The target is an inhibitor I9 domain-containing protein from an unclassified Peniophora, and the sequence may be just one domain of it.

Target sequence: MTQKYIVVFNKTTSAEDIEKEIAAVEAAGGEVYQKYTTSLKGFAATIPDSHLQELKNLQGDGGKIQHIEADGEVHTQ

Starting binder: QRERLARLSAEEAIELRRREFESWVEESLAELRELMEKAKTNPQMAASVRTLWRLFQKLYIIYQKEVEEEIEELEAMQQ

Predicted starting complex, target first:
């Protein structure tokens, strides 16, 4: 199952690292549909549930990802 | 002498952290403004811009608090 997310990286994350994560999302079967390339460094994408856990592992102290937010309504039915 | 050098170092660290936060805010708002203009002609993009705006508000509070705490620690070191 895939859902829409916005992923924001730490201010110090390089553009190369961000493109690497974009490629990983697409390789996992997701689709990046927006890129944010200035100070709000990140992307909006459909992300498979299996890959979302890998992105969450990059969150936290010392990780490259600052925040992951669902982009849209969660389907409850 | 040593006390003066330590105080100057803390003052430099405080100024750097303040400048970094201010730059991040200014650049983030500029990017959001550009995205809001694009969203006027693209409804799918409008939803994502609203989500990104919400993220910015959360990050602003988090980063502002981190900067304030670091400044307080640096000022306490000057005691």
């Amino acid at each position: 199952m895939t859902q829409k997310y916005i992923v924001v990286f730490n201010k110090t994350t390089s553009a190369e690292d961000i493109e690497k994560e974009i490629a990983a999302v697409e390789a996992a079967g997701g689709e990046v549909y927006q890129k944010y390339t200035t100070s709000l460094k990140g992307f909006a994408a459909t992300i498979p549930d299996s890959h979302l856990q890998e992105l969450k592992n990059l969150q936290g102290d010392g990780g490259k990802i600052q925040h992951i937010e669902a982009d849209g309504e969660v389907h409850t039915q | 002498q040593r006390e003066r050098l330590a105080r100057l170092s803390a003052e430099e660290a405080i100024e750097l952290r303040r400048r970094e936060f201010e730059s991040w805010v200014e650049e983030s708002l500029a990017e959001l403004r550009e995205l809001m203009e694009k969203a006027k002609t693209n409804p799918q993009m409008a939803a994502s811009v609203r989500t990104l705006w919400r993220l910015f508000q959360k990050l602003y509070i988090i980063y502002q608090k981190e900067v304030e705490e670091e400044i307080e620690e640096l000022e306490a070191m000057q005691q």

All the structures and binding outcomes here come from prediction, and none has been measured.

## Step 1: L35F

Once L35F is introduced, the predicted interaction with the target persists about unaltered. Binder L35, in helix 2, rests against target Y36. Phenylalanine keeps that contact and reaches Q34 too, while elsewhere binder Q44 meets target Y33 and binder L52 leaves target L40. The site seems to accept a larger hydrophobic group without rewarding it. The starting design remains the incumbent, the best so far, which only an improvement replaces.

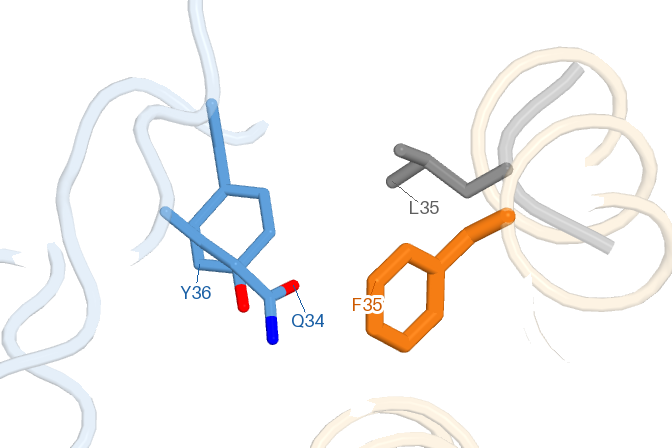
L35F beside target Q34 and Y36, with the old side chain gray, the new one orange and target residues blue. These views use one predicted model apiece and draw its polar contacts as dashes; the text counts only contacts that most of the models share.

## Step 2: E31D and L52Y

Next come E31D and L52Y, and predicted affinity worsens. In the incumbent, E31 hydrogen-bonds to target T38 and the backbone of T37 and L40, while L52, in helix 3, lies against target I6, Y36 and L40. The variant cannot be placed reliably on the target. Aspartate may be too short to reach the loop, or tyrosine too bulky for the hydrophobic patch.

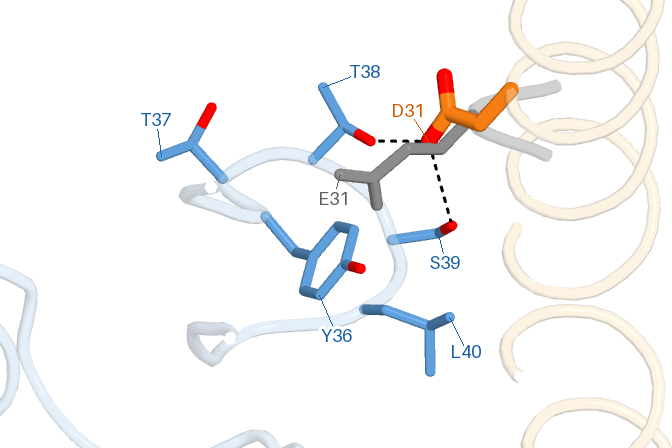
E31D beside target Y36, T37, T38, S39 and L40.

## Step 3: E27G

Compared with the incumbent, E27G produces tighter predicted binding. Binder E27 only grazes target S39, and glycine makes similarly faint contact with T38 and S39. One helical turn away, however, binder E31 gains a hydrogen bond to the S39 backbone. Glycine usually costs helix stability, but removing the side chain may let this loop settle closer. E27G is carried forward.

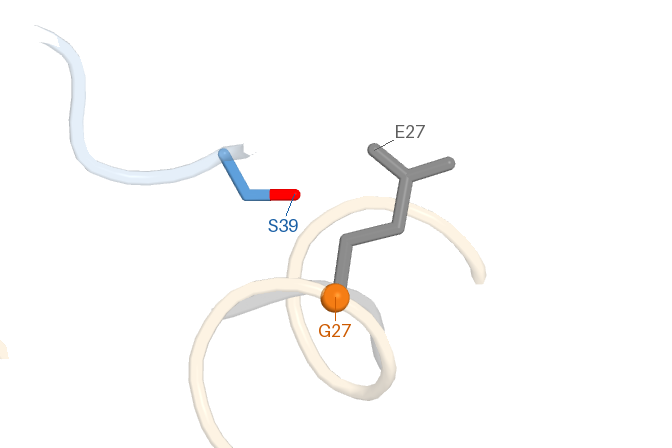
E27G beside target S39.

## Step 4: L52I and L59R

Against the incumbent, L52I with L59R is predicted to make a poorer binder. Isoleucine at 52 keeps target I6 and Y36 but loses L40. Binder L59 leaned on target Q66; arginine hydrogen-bonds to Q66 and the backbone of F9 and L40, and touches K11.

Meanwhile, binder K58 loses its salt bridge to target E69, and binder W24 and T51 lose close contact with target S39 and D71, respectively. New hydrogen bonds evidently need not pay for disruption elsewhere, though either mutation could be responsible.

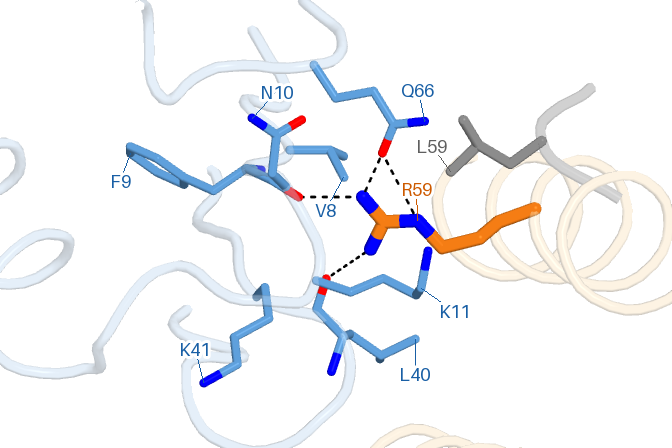
L59R among target residues including F9, K11, L40 and Q66.

## Step 5: E31R and L52Y

Once E31R and L52Y are introduced, the predicted interaction weakens sharply. No trustworthy complex emerges. Binder E31 had been bonded to the target backbone from T37 to L40, and arginine, a hydrogen-bond donor, cannot replace an acceptor. Tyrosine may again crowd the space L52 fills against target I6, Y36 and L40. L52Y is common to this step and step 2, but neither isolates it.

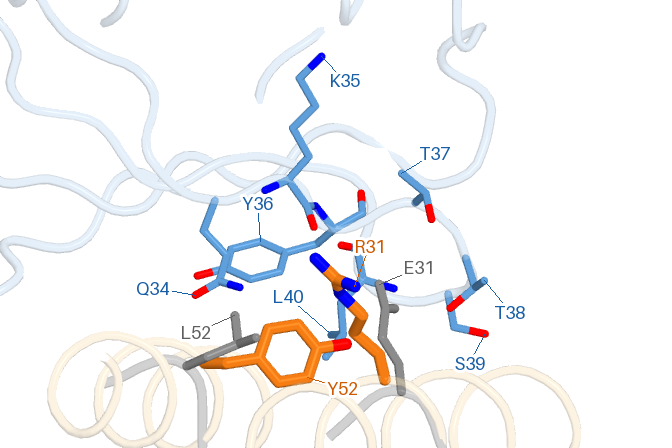
E31R and L52Y laid onto the earlier design's pose, near target Y36, T37, T38, S39 and L40.

## Step 6: L55I

The next mutation is L55I, and predicted affinity improves. Binder L55, in helix 3, lies across the target's strands at I6, V8 and H67. Isoleucine keeps these and adds E69. Leucine also reached E69 in the starting design, so that contact alone is a weak explanation. More plausibly, branching nearer the backbone fits this surface better while staying hydrophobic. L55I joins E27G in the incumbent.

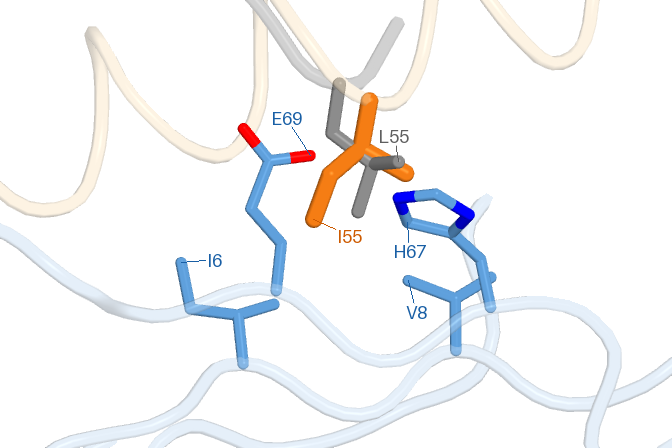
L55I beside target I6, V8, H67 and E69.

## Step 7: S48T and K58A

Compared with the incumbent, S48T with K58A produces far looser predicted binding. Both original residues engage target acids: S48 hydrogen-bonds to D71, and K58 forms a salt bridge with E69. The variant has no dependable binding arrangement. Threonine retains a hydroxyl whereas alanine removes the charge, so chemistry casts more suspicion on K58A, although this pair cannot prove it.

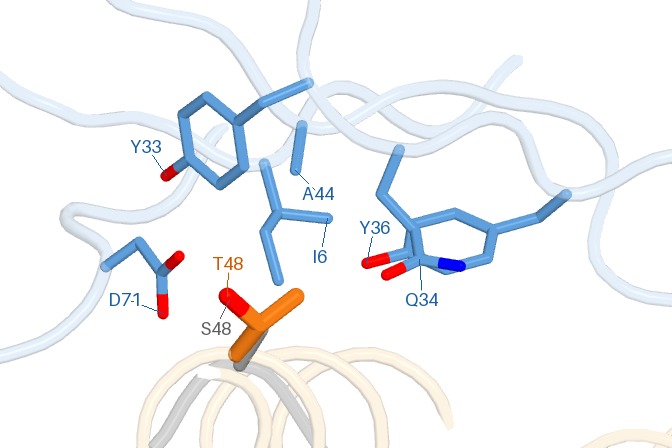
S48T laid onto the earlier design's pose, near target I6, Q34 and D71.

## Step 8: W24I and S48R

Against the incumbent, W24I with S48R is predicted to make a much poorer binder. Binder W24 touches target K11 and S39 and hydrogen-bonds to the S39 backbone; isoleucine has neither its broad ring nor its donor NH. Arginine at 48 complements the charge of target D71, but may be too long for a spot where serine already reaches it. The complex is too uncertain to separate these possibilities.

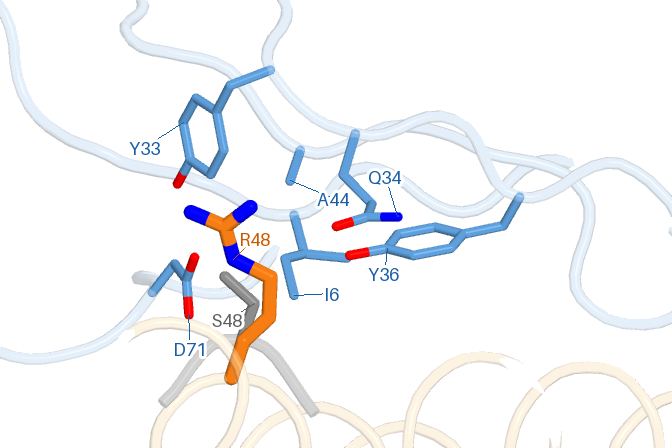
S48R laid onto the earlier design's pose, near target I6, Q34 and D71.

## Step 9: Y63Q

Once Y63Q is introduced, the predicted interaction weakens. Binder Y63, in helix 3, rests against target K11 and Q66, which glutamine only brushes. Binder W24 also loses K11. Lysine's long carbon chain can lie along aromatic rings, so tyrosine may help hold K11 where both binder residues can reach it.

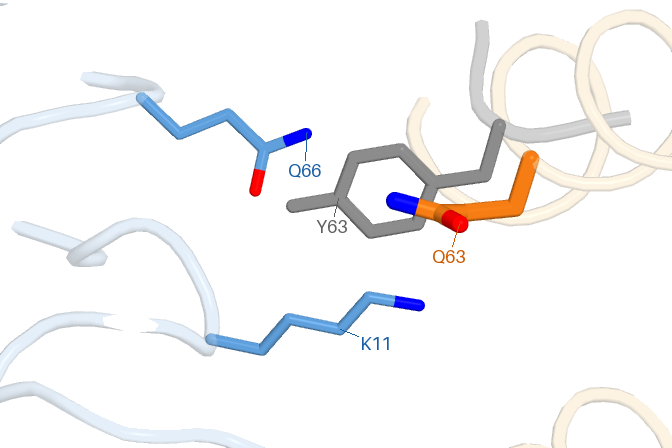
Y63Q beside target K11 and Q66.

## Step 10: E31Q and S48T

Next are E31Q and S48T, and predicted affinity improves. Glutamine at 31 keeps hydrogen bonds to target T38 and the backbone of S39 and L40, and now rests against L40. It gives up the T37 bond and close contact with Y36 and T38. A neutral amide of glutamate's length may be cheaper to bury against this loop.

Threonine at 48 keeps the hydrogen bond to target D71 and, with its extra methyl group, also nestles against I6, Q34 and D71, while binder T51 fits less closely against D71. Both mutations are carried forward, and neither can take sole credit. Threonine is clearly tolerated here, which points further toward K58A in step 7.

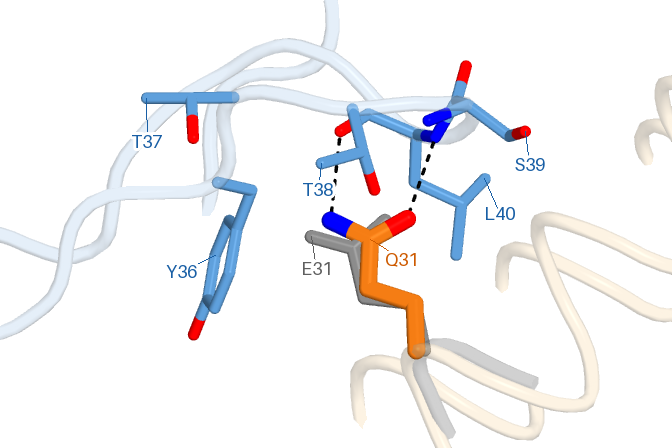
E31Q beside target Y36, T37, T38, S39 and L40.

## Step 11: L32W

Compared with the incumbent, L32W produces looser predicted binding. Binder L32 sits against target L40, whereas tryptophan finds no lasting partner on the target. Binder F56 also loses L40, and binder M45 and T48 lose target Q34, though T51 regains close contact with D71. The large ring probably cannot fit leucine's space and shifts the helices.

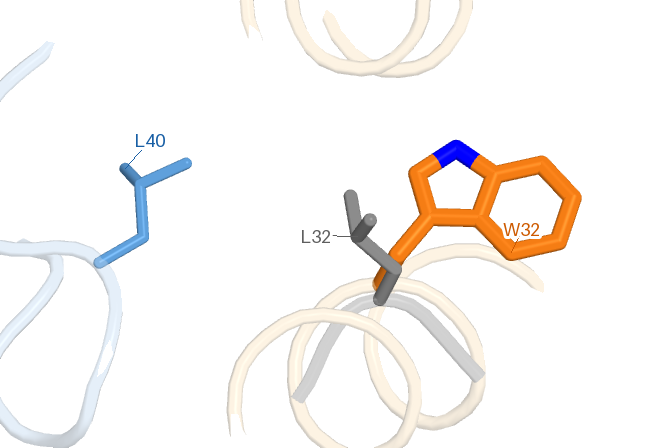
L32W beside target L40.

## Step 12: E34A

Against the incumbent, E34A is predicted to leave binding essentially unchanged. Binder position 34 is in helix 2, but neither glutamate nor alanine makes sustained contact with the target. Its charge appears dispensable for binding, and the incumbent keeps E34.

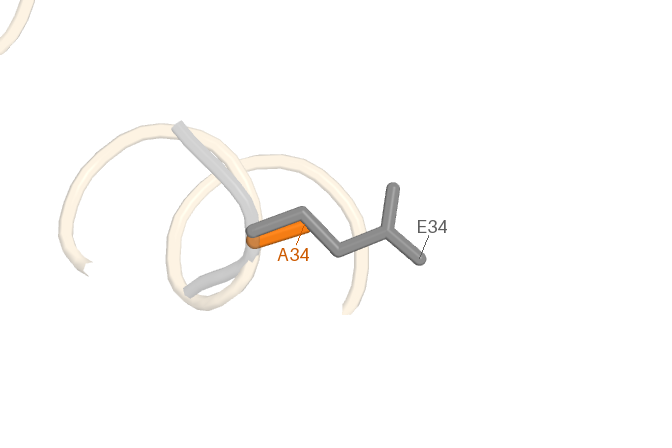
E34A, with no target residue close enough to draw.

## Step 13: E34A and V49T

Once E34A and V49T are introduced together, the predicted interaction stays about the same. Neither binder position engages the target consistently, before or after. Threonine resembles valine in shape, which may explain the tolerance at 49 in helix 3. Binder M45 loses target Q34 at no evident cost. Neither mutation is kept.

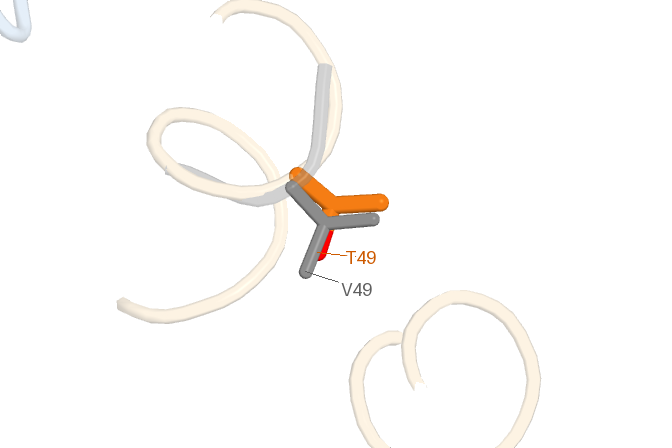
V49T, with no target residue close enough to draw.

## Step 14: K58Y

The next mutation is K58Y, and predicted affinity worsens. Tyrosine replaces the salt bridge to target E69 with a contact against H67, and binder Q31 gains a hydrogen bond to the backbone of target T38. These gains apparently do not compensate. Together with step 7, this suggests that position 58 needs its positive charge.

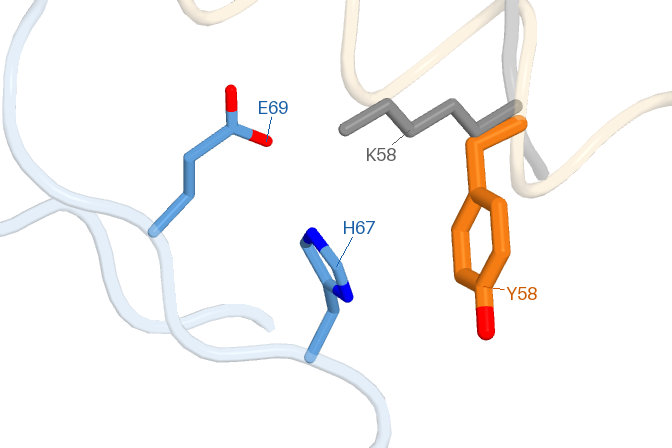
K58Y beside target H67 and E69.

## Step 15: I55L and Y63F

Compared with the incumbent, I55L with Y63F produces looser predicted binding. Leucine touches the same target residues as isoleucine: I6, V8, H67 and E69. Phenylalanine keeps target Q66 but loses K11, as does binder W24, and several other contacts rearrange. Reversing step 6 may cost something, and so may removing tyrosine's hydroxyl; this pair cannot apportion the loss.

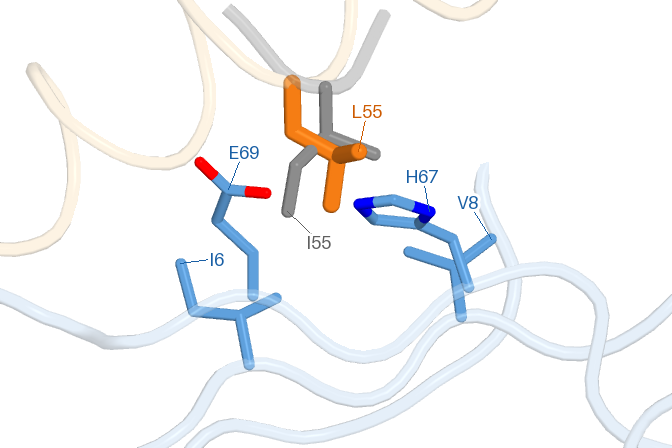
I55L beside target I6, V8, H67 and E69.

## Step 16: T51I and Y63L

Against the incumbent, T51I with Y63L is predicted to make a far poorer binder. Binder T51 touches target I6 and E69 and hydrogen-bonds to D71. Isoleucine cannot make that bond, and leucine at 63 removes the ring lying against target K11 and Q66. The variant finds no convincing placement, possibly because two separate anchors are disturbed.

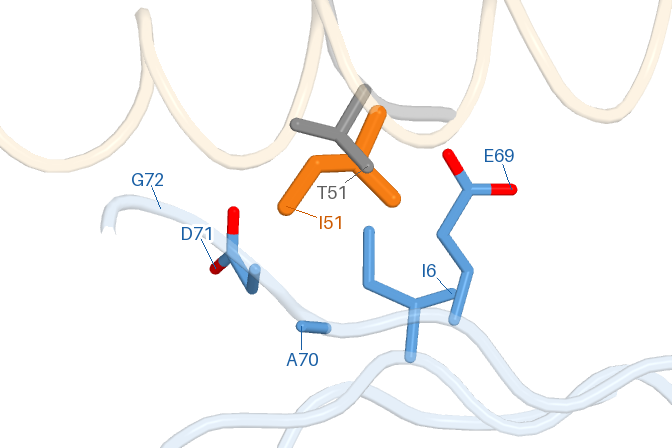
T51I laid onto the earlier design's pose, near target I6, E69 and D71.

## Step 17: L59F

Once L59F is introduced, the predicted interaction weakens greatly. Phenylalanine keeps leucine's contact with target Q66 and adds H67, but neighbouring binder K58 loses its salt bridge to target E69. That bridge also broke in the variant carrying L59R. A larger residue at 59 may displace this part of helix 3, although the contacts do not fully explain so large a drop.

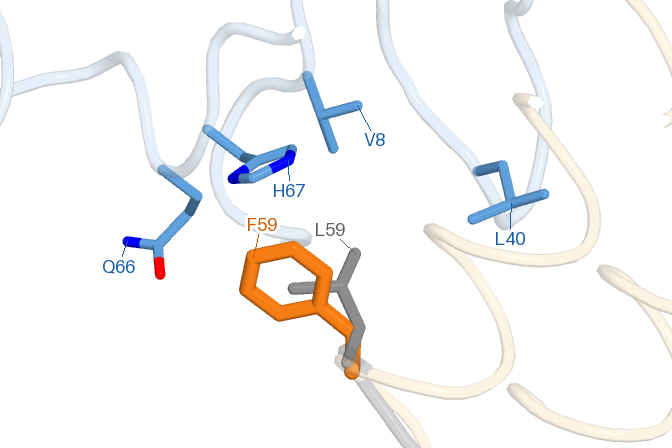
L59F beside target V8, L40, Q66 and H67.

## Step 18: V49T and Q78I

Next come V49T and Q78I, and predicted affinity is roughly maintained. Neither position 49 nor position 78, at the binder's C-terminal end, has a persistent target partner in either version. Binder Q31 draws against target T38 and S39 while binder M45 loses target Q34, with no apparent net effect. The incumbent stands.

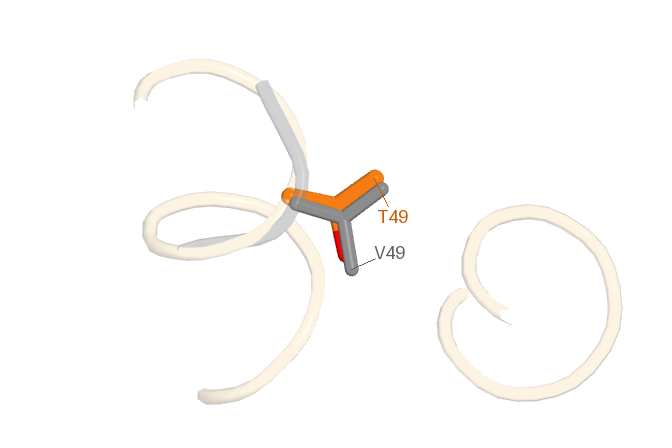
V49T, with no target residue close enough to draw.

## Step 19: I55Q and Y63E

Compared with the incumbent, I55Q with Y63E produces far looser predicted binding. Glutamine at 55 hydrogen-bonds to target H67 and the I6 backbone and still touches I6 and E69, but loses V8, which binder L59 picks up. Glutamate at 63 forms a salt bridge with target K11 and loses Q66. Polar groups must shed water to bind, so these new bonds probably do not repay the lost hydrophobic and aromatic contact. The two mutations' shares remain unknown.

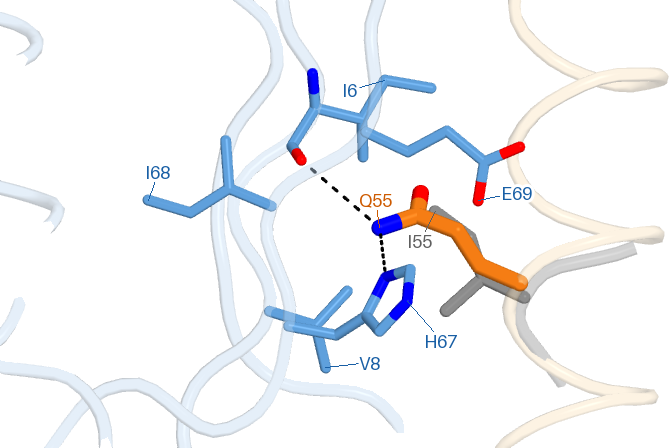
I55Q beside target I6, V8, H67 and E69.

## What the target wants

The best design overall is the incumbent from step 10, carrying E27G, E31Q, S48T and L55I. It is predicted to bind far better than the start, with a confidently modelled interface.

Final binder: QRERLARLSAEEAIELRRREFESWVEGSLAQLRELMEKAKTNPQMAATVRTLWRIFQKLYIIYQKEVEEEIEELEAMQQ

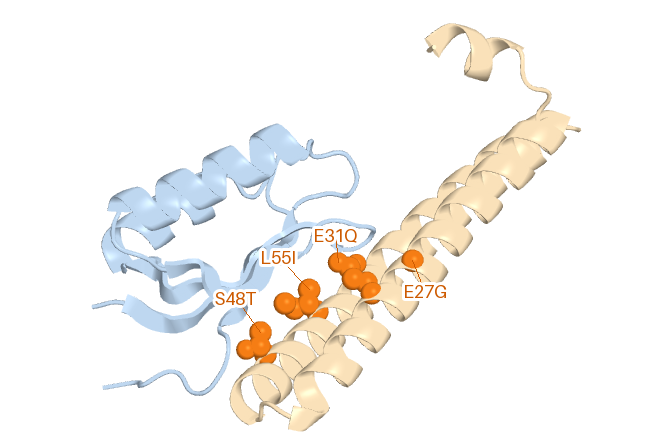
The final complex, with the target pale blue, the binder pale orange and side chains that differ from the start as orange spheres.

The predictions favor aliphatic side chains of moderate size over the target's hydrophobic patch of I6, V8, Y36 and L40: leucine at binder positions 32 and 52, and isoleucine at 55. Binder F56 adds contact with L40, and position 35 accepts leucine or phenylalanine against Y36.

Around that patch, they favor specific polar partners. Target D71 takes hydrogen bonds from small hydroxyl residues, binder T48 and T51. Target E69 pairs with positive charges, binder K58 and R54, of which only K58 was varied. The target loop from T37 to L40 suits glutamine at 31 (tried only alongside S48T), with glycine at 27. Binder W24 and Y63 provide aromatic surfaces for target K11, while Y63 and L59 cover Q66.

The predictions argue against enlarging 32 or 59, removing the charge at 58, or replacing Y63. With less certainty, because these came in pairs, they disfavor tyrosine at 52, aspartate or arginine at 31, arginine at 48, isoleucine at 24 or 51, and glutamine at 55. The mutations tried at 34, 49 and 78 offer no predicted gain.